Engineer: The target is alkylmercury lyase from Micromonospora sediminimaris, possibly a single domain of it: MGVSESLLRVVPTVPDWVPAQDAADAAAEVVSAMCPGAGELVACRYAEVTFIDQGVNFEAVGCPVCAAPLDSDWWQERMDDAYATRFATLDAVTPCCSATVSLNDLEYYWPAAFARFELQVRDPGRGWLSPDEAAQVSTVLGITVRQVFSHY

The starting design is an 89-residue minibinder: MSVFDLLTERDRRVLEALLEHLIEAIEKKNYPLAQSIFERYVEYILRALARNGKISEEELERLLKIAEENKDEAFRRFRKVVEERLRRR

The predicted pose of the binder on its target:
Amino acid sequence: MGVSESLLRVVPTVPDWVPAQDAADAAAEVVSAMCPGAGELVACRYAEVTFIDQGVNFEAVGCPVCAAPLDSDWWQERMDDAYATRFATLDAVTPCCSATVSLNDLEYYWPAAFARFELQVRDPGRGWLSPDEAAQVSTVLGITVRQVFSHY
Amino acid sequence: MSVFDLLTERDRRVLEALLEHLIEAIEKKNYPLAQSIFERYVEYILRALARNGKISEEELERLLKIAEENKDEAFRRFRKVVEERLRRR
């Protein structure tokens, strides 16, 4: 089994946030220039908050407060609860330390996210954007961004 | 003619890998991941058809909307088929 598709996914840090069209277009141009060997760049707009997965890079989930590993069954149950709201509510109480956290802020290994918008770069020809590059994209898009790297 | 006959060899290889990883996620009972990969799999097919000139950009937009509107039922049916086949192995 080989990995045949890589996606660099650049998403707003606030899940329900979507950019104005001109900001999205400008950010897409900036990201495209940062990935000159990439296959395809798609600006995706979702009607609802969507889980932005890392594919085969999904290894584990940890508590952002106490760093304890979070059980897969616990995480799936919380995802089911959140999905019943179409991810409008992402709050959960951790079993390890009883912290109230967002599913968007759990320590995913590798990183994952929830978003209504992403700039999706197929076969980007590079690794993660640097902090300076991410800051530039954030400025152009109008919100702090983060990155998910998916392999399938 | 199946939809796969309308795609390039590269696209078929990508779809095969997506499907393999989707089935693996179902086998491991990681259903939120499996549904996310399933949605990617469907989206990939539609975008590949558009890239290969088999549907227009307007048709792509319409089909993406239909896929989004029906994603839960489609995933549930797919998951049921996969789980039934896994029980037979």

Where do they meet?

Analyst: The binder's first two helices lie against target strands carrying E5, L7, F51, R122 and Y152, a loop bearing D53, and a helical patch with Q76, M79 and Y83. Its third helix also reaches Y83. Every structure and effect here is a prediction, with no binding measurement behind it. Each edit is compared with the template, the best design so far.

Engineer: The first round makes E43R, in the binder's second helix. What happens?

Analyst: It is predicted to bind worse. E43 has no lasting contact with the target, yet with arginine the binder cannot be placed reliably. The charge reversal may matter, but contacts do not explain the loss.

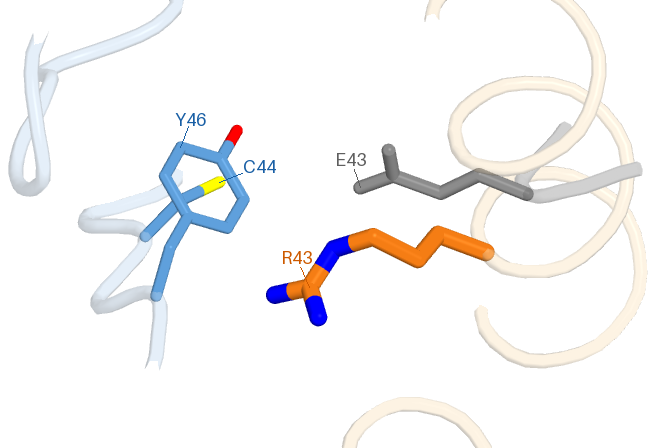
E43R near target C44 and Y46, with the old side chain gray, the new one orange and target residues blue. Throughout, dashed lines are the polar contacts of just the one model drawn; some don't hold up in repeat predictions, and the text doesn't count them.

Engineer: What about H21N, in the first helix?

Analyst: This one is predicted to bind better and becomes the template. Histidine rests against target V56 and Y152, while asparagine keeps only Y152. Binder Y44 also loses its contact with target E5. A smaller polar side chain may fit more easily beside Y152, though the lost contacts alone do not account for a gain.

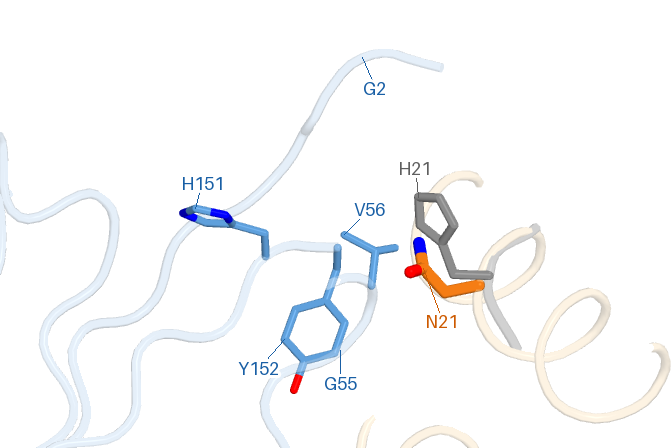
H21N with target G55, V56, H151 and Y152.

Engineer: And N30I, in the loop between the first two helices?

Analyst: Predicted binding stays about the same, so N30 remains. Asparagine only grazes target F58, W75 and Q76. Isoleucine settles against F58, a natural hydrophobic partner, without a clear benefit.

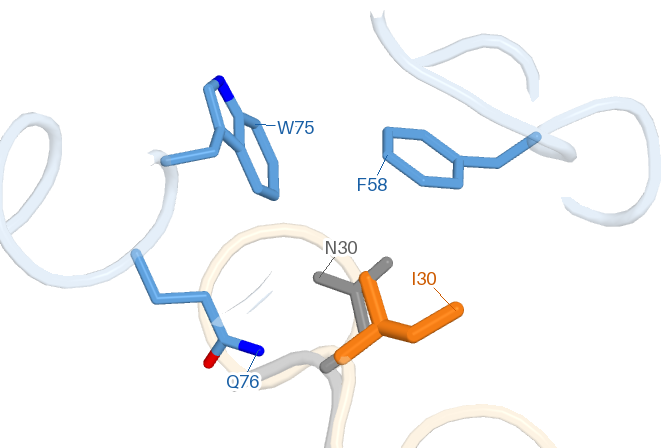
N30I with target F58, W75 and Q76.

Engineer: How does S36R, in the second helix, fare?

Analyst: It is predicted to bind far worse. Serine sits against target D53 and hydrogen-bonds to both that residue and the backbone of F51. With arginine, no dependable arrangement emerges. Its charge could complement D53, but there is probably too little room where a short hydroxyl-bearing side chain reaches the target backbone.

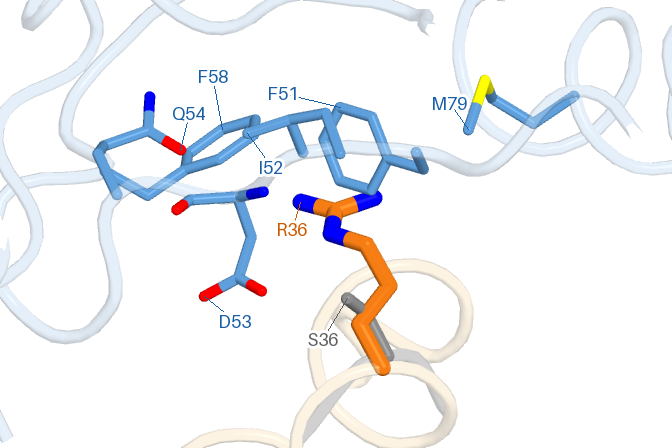
S36R laid onto the earlier pose, with target F51, D53, F58 and M79.

Engineer: One helical turn along, what does R40K do?

Analyst: The variant is predicted to bind far worse. Arginine forms a salt bridge with target E5 and lies against L7 and Y152, despite the nearby positive charge of target R9. Lysine keeps L7 and Y152 but loses the bridge. Positive charge alone seems insufficient, perhaps because arginine's broad guanidinium group reaches farther and offers more hydrogen bonds.

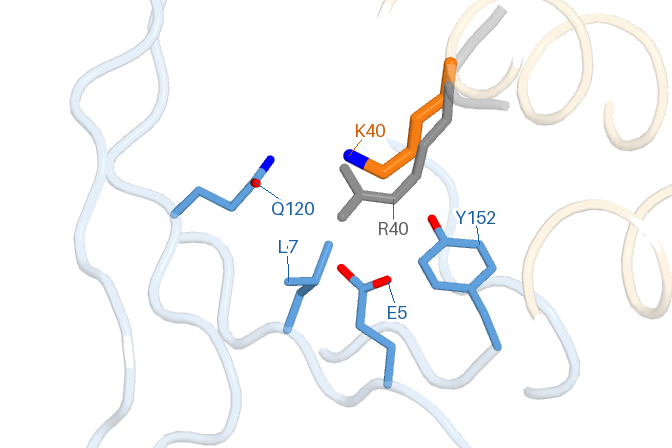
R40K with target E5, L7, Q120 and Y152.

Engineer: Back at position 36, what about S36K?

Analyst: Lysine is also predicted to bind far worse. Serine's hydrogen bonds to target F51 and D53 give way to an uncertain placement of the whole binder. Both long, positive replacements fare alike, which suggests crowding, although they cannot separate size from charge or from loss of the hydroxyl.

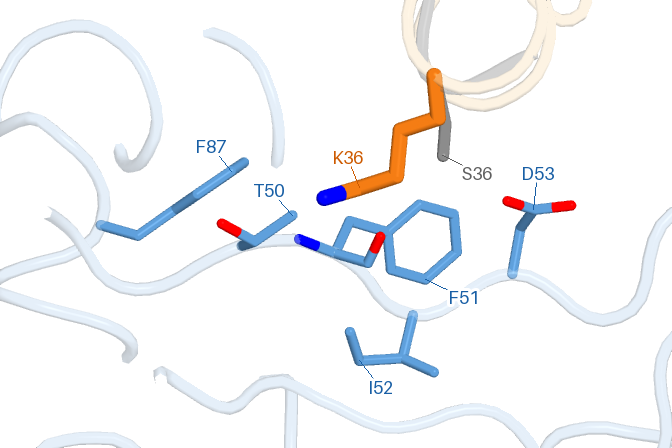
S36K laid onto the earlier pose, with target T50, F51, D53 and F87.

Engineer: What does R40Q give?

Analyst: A design predicted to bind far worse, with no trustworthy model of the complex. Glutamine is shorter and neutral, so it cannot reproduce the salt bridge to target E5. Together with lysine, it suggests that this position depends on arginine's shape as well as its charge.

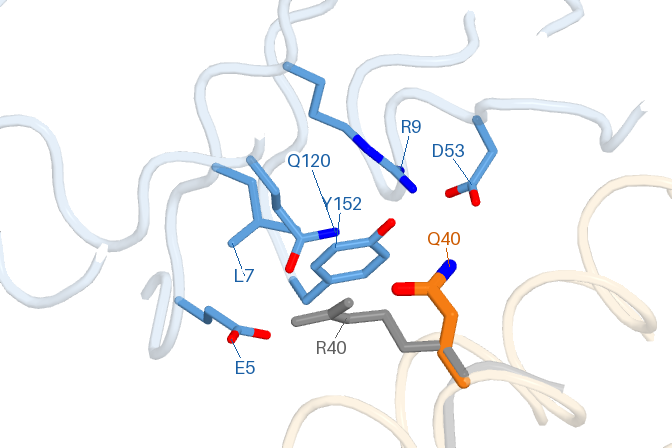
R40Q laid onto the earlier pose, with target E5, L7, R9 and Y152.

Engineer: How about Y44W, farther along that helix?

Analyst: With tryptophan, the design is predicted to bind worse. Tyrosine just brushes target E5 and R122, whereas the larger ring leans on R122. Meanwhile binder R40 loses its contacts with E5, L7 and Y152. The new contact may come at that neighbor's expense.

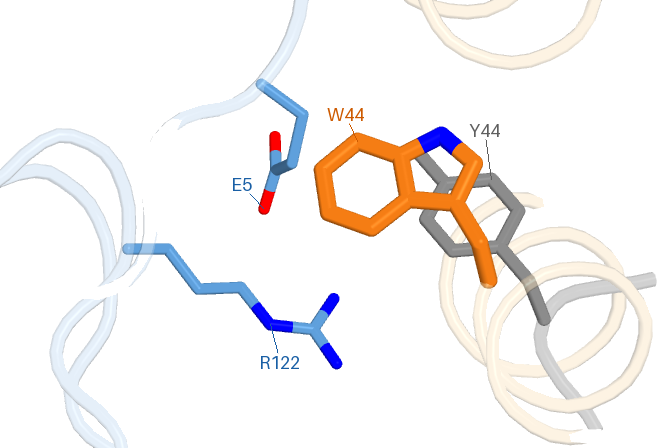
Y44W with target E5 and R122.

Engineer: Returning to the loop, what does N30S do?

Analyst: It is predicted to bind far worse. Asparagine's contacts with target F58, W75 and Q76 are faint, yet serine leaves the binder's position unresolved. Such light contacts hardly explain so large an effect, and the loop's own shape may be involved.

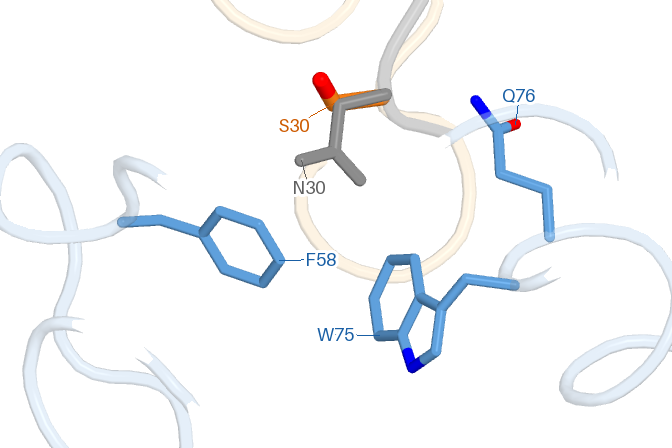
N30S laid onto the earlier pose, with target F58, W75 and Q76.

Engineer: And N30K?

Analyst: Lysine there is predicted to bind worse. Of asparagine's three neighbors, it skims only target Q76. Elsewhere, binder R47 gains contact with target V42, and binder R51 forms a salt bridge with target E40, but binder R40 loses E5 and L7. A loop edit can evidently alter distant contacts, and this exchange appears unfavorable.

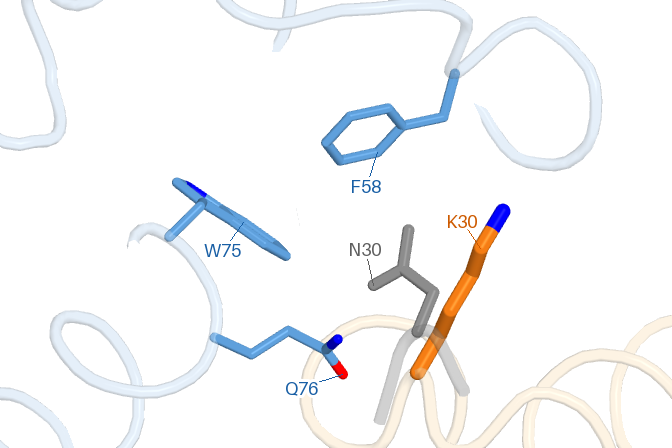
N30K with target F58, W75 and Q76.

Engineer: What about N30F?

Analyst: That variant is predicted to bind far worse. An aromatic ring might seem suited to target F58 and W75, which asparagine scarcely reaches, but the complex no longer takes a convincing form. Since isoleucine is tolerated while serine, lysine and phenylalanine are not, a compact, medium-sized side chain may fit best.

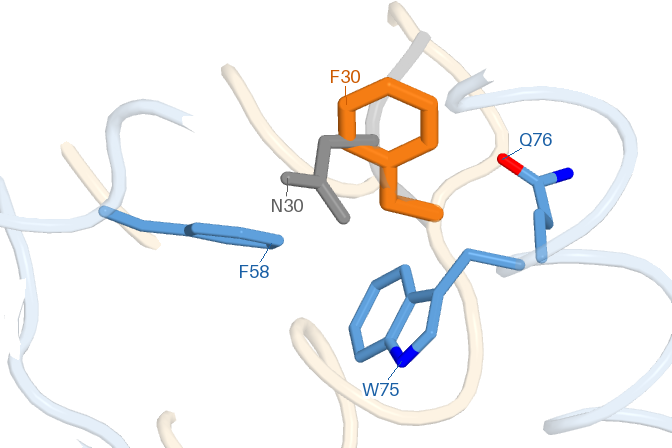
N30F with target F58, W75 and Q76.

Engineer: What follows from L49F, in the second helix?

Analyst: Predicted binding is essentially unchanged, and the template keeps leucine. Neither side chain makes a persistent contact with the target, so the extra hydrophobic surface presumably has no partner there.

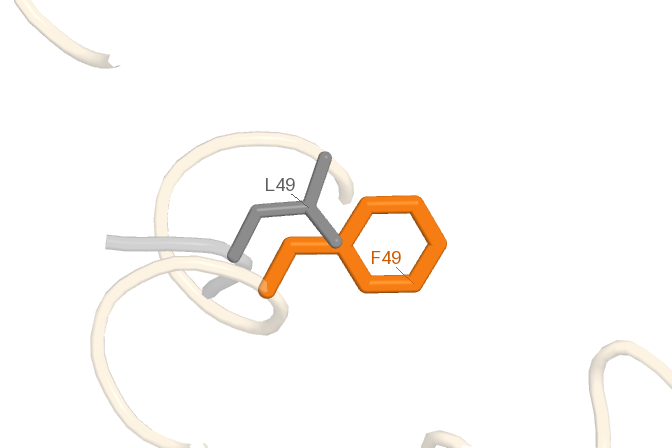
L49F, with no target residue close enough to be drawn.

Engineer: And R13W, in the first helix?

Analyst: It is predicted to bind worse. Arginine makes only glancing contact with target S4, while tryptophan rests against it. A small polar serine probably offers little to a large hydrophobic ring, and the edit also removes a positive charge.

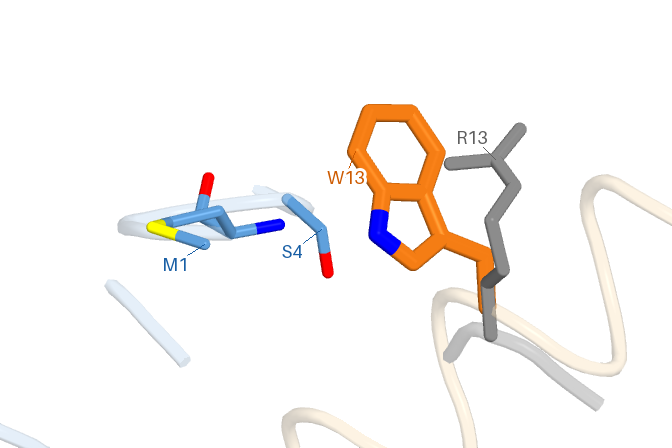
R13W with target M1 and S4.

Engineer: In the third helix, what does D72S do?

Analyst: The design is predicted to bind better, and D72S joins H21N in the template. Aspartate hydrogen-bonds to target Y83 and lies against it, whereas serine makes no lasting target contact. The binder shifts, bringing its Y31 and P32 against Y83 and letting its N30 hydrogen-bond to target Q76. Binder K29 and Y31 lose their backbone hydrogen bonds to Q76, and P32 leaves target W75. Removing the aspartate may free Y83 to nestle against the start of the second helix.

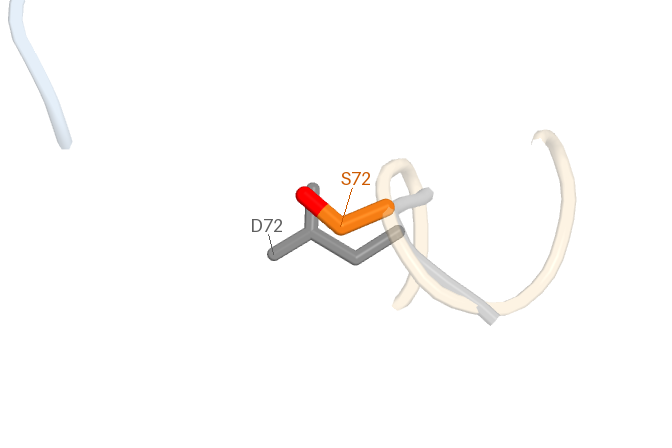
D72S, with the old binder laid onto the new pose and no target residue close enough to be drawn.

Engineer: What about Q35R, in the second helix?

Analyst: The prediction is about level with the template, so Q35 stays. Glutamine hydrogen-bonds to target Y83 and rests against it. Arginine keeps the resting contact but trades the hydrogen bond for a salt bridge with target D80. The binder shifts again: K29 and Y31 regain target Q76 and P32 regains W75, while the N30 hydrogen bond and the Y31 and P32 contacts with Y83 disappear. These gains and losses seem to cancel.

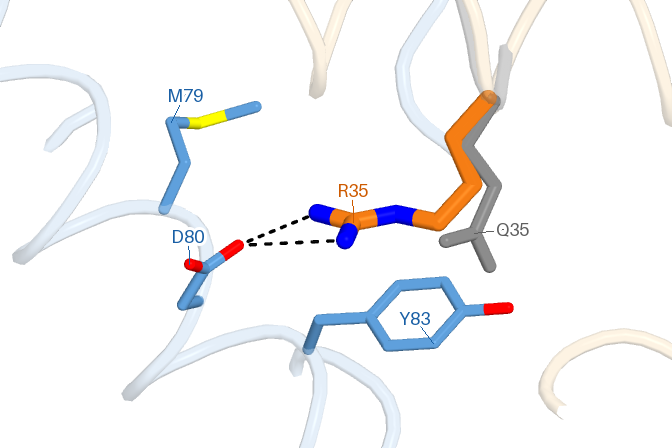
Q35R, with the old binder laid onto the new pose, beside target M79, D80 and Y83.

Engineer: Which design is best overall?

Analyst: The one carrying H21N and D72S. Its interface is modelled with confidence, and it is predicted to bind far better than the start: MSVFDLLTERDRRVLEALLENLIEAIEKKNYPLAQSIFERYVEYILRALARNGKISEEELERLLKIAEENKSEAFRRFRKVVEERLRRR

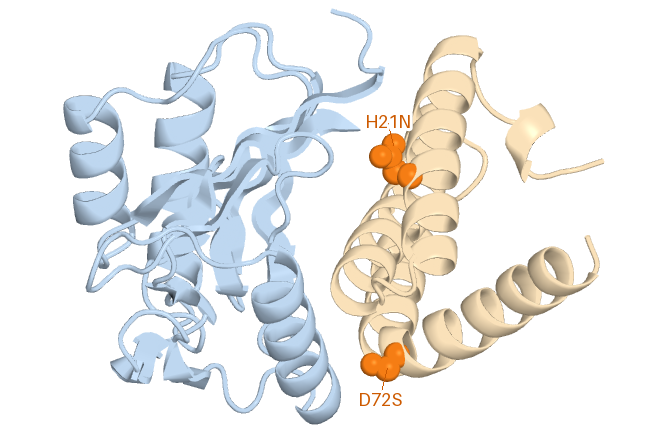
The final complex, with the target pale blue, the binder pale orange and the side chains that differ from the start as orange spheres.

Engineer: So what does this target want from a binder?

Analyst: The predictions favor a small hydrogen-bonding serine at binder position 36, facing target D53 and the F51 backbone. They favor arginine at 40, although its E5 salt bridge is absent from the final model, leaving the reason uncertain. Target Y152 is met by binder L18, I37 and a modest asparagine at 21. Target Y83 is met by binder Y31, P32 and Q35, with serine preferred to aspartate at 72. Position 30 suits a compact, medium-sized residue, with asparagine able to hydrogen-bond to target Q76. Binder R10 and R51 add salt bridges to target D123 and E40, though neither is tested by an edit.

The predictions argue against long positive side chains at 36, lysine or glutamine at 40, serine, lysine or phenylalanine at 30, arginine at 43, and tryptophan at 13 or 44. Here they favor a comfortable fit across the interface over extra bulk that gains a single contact.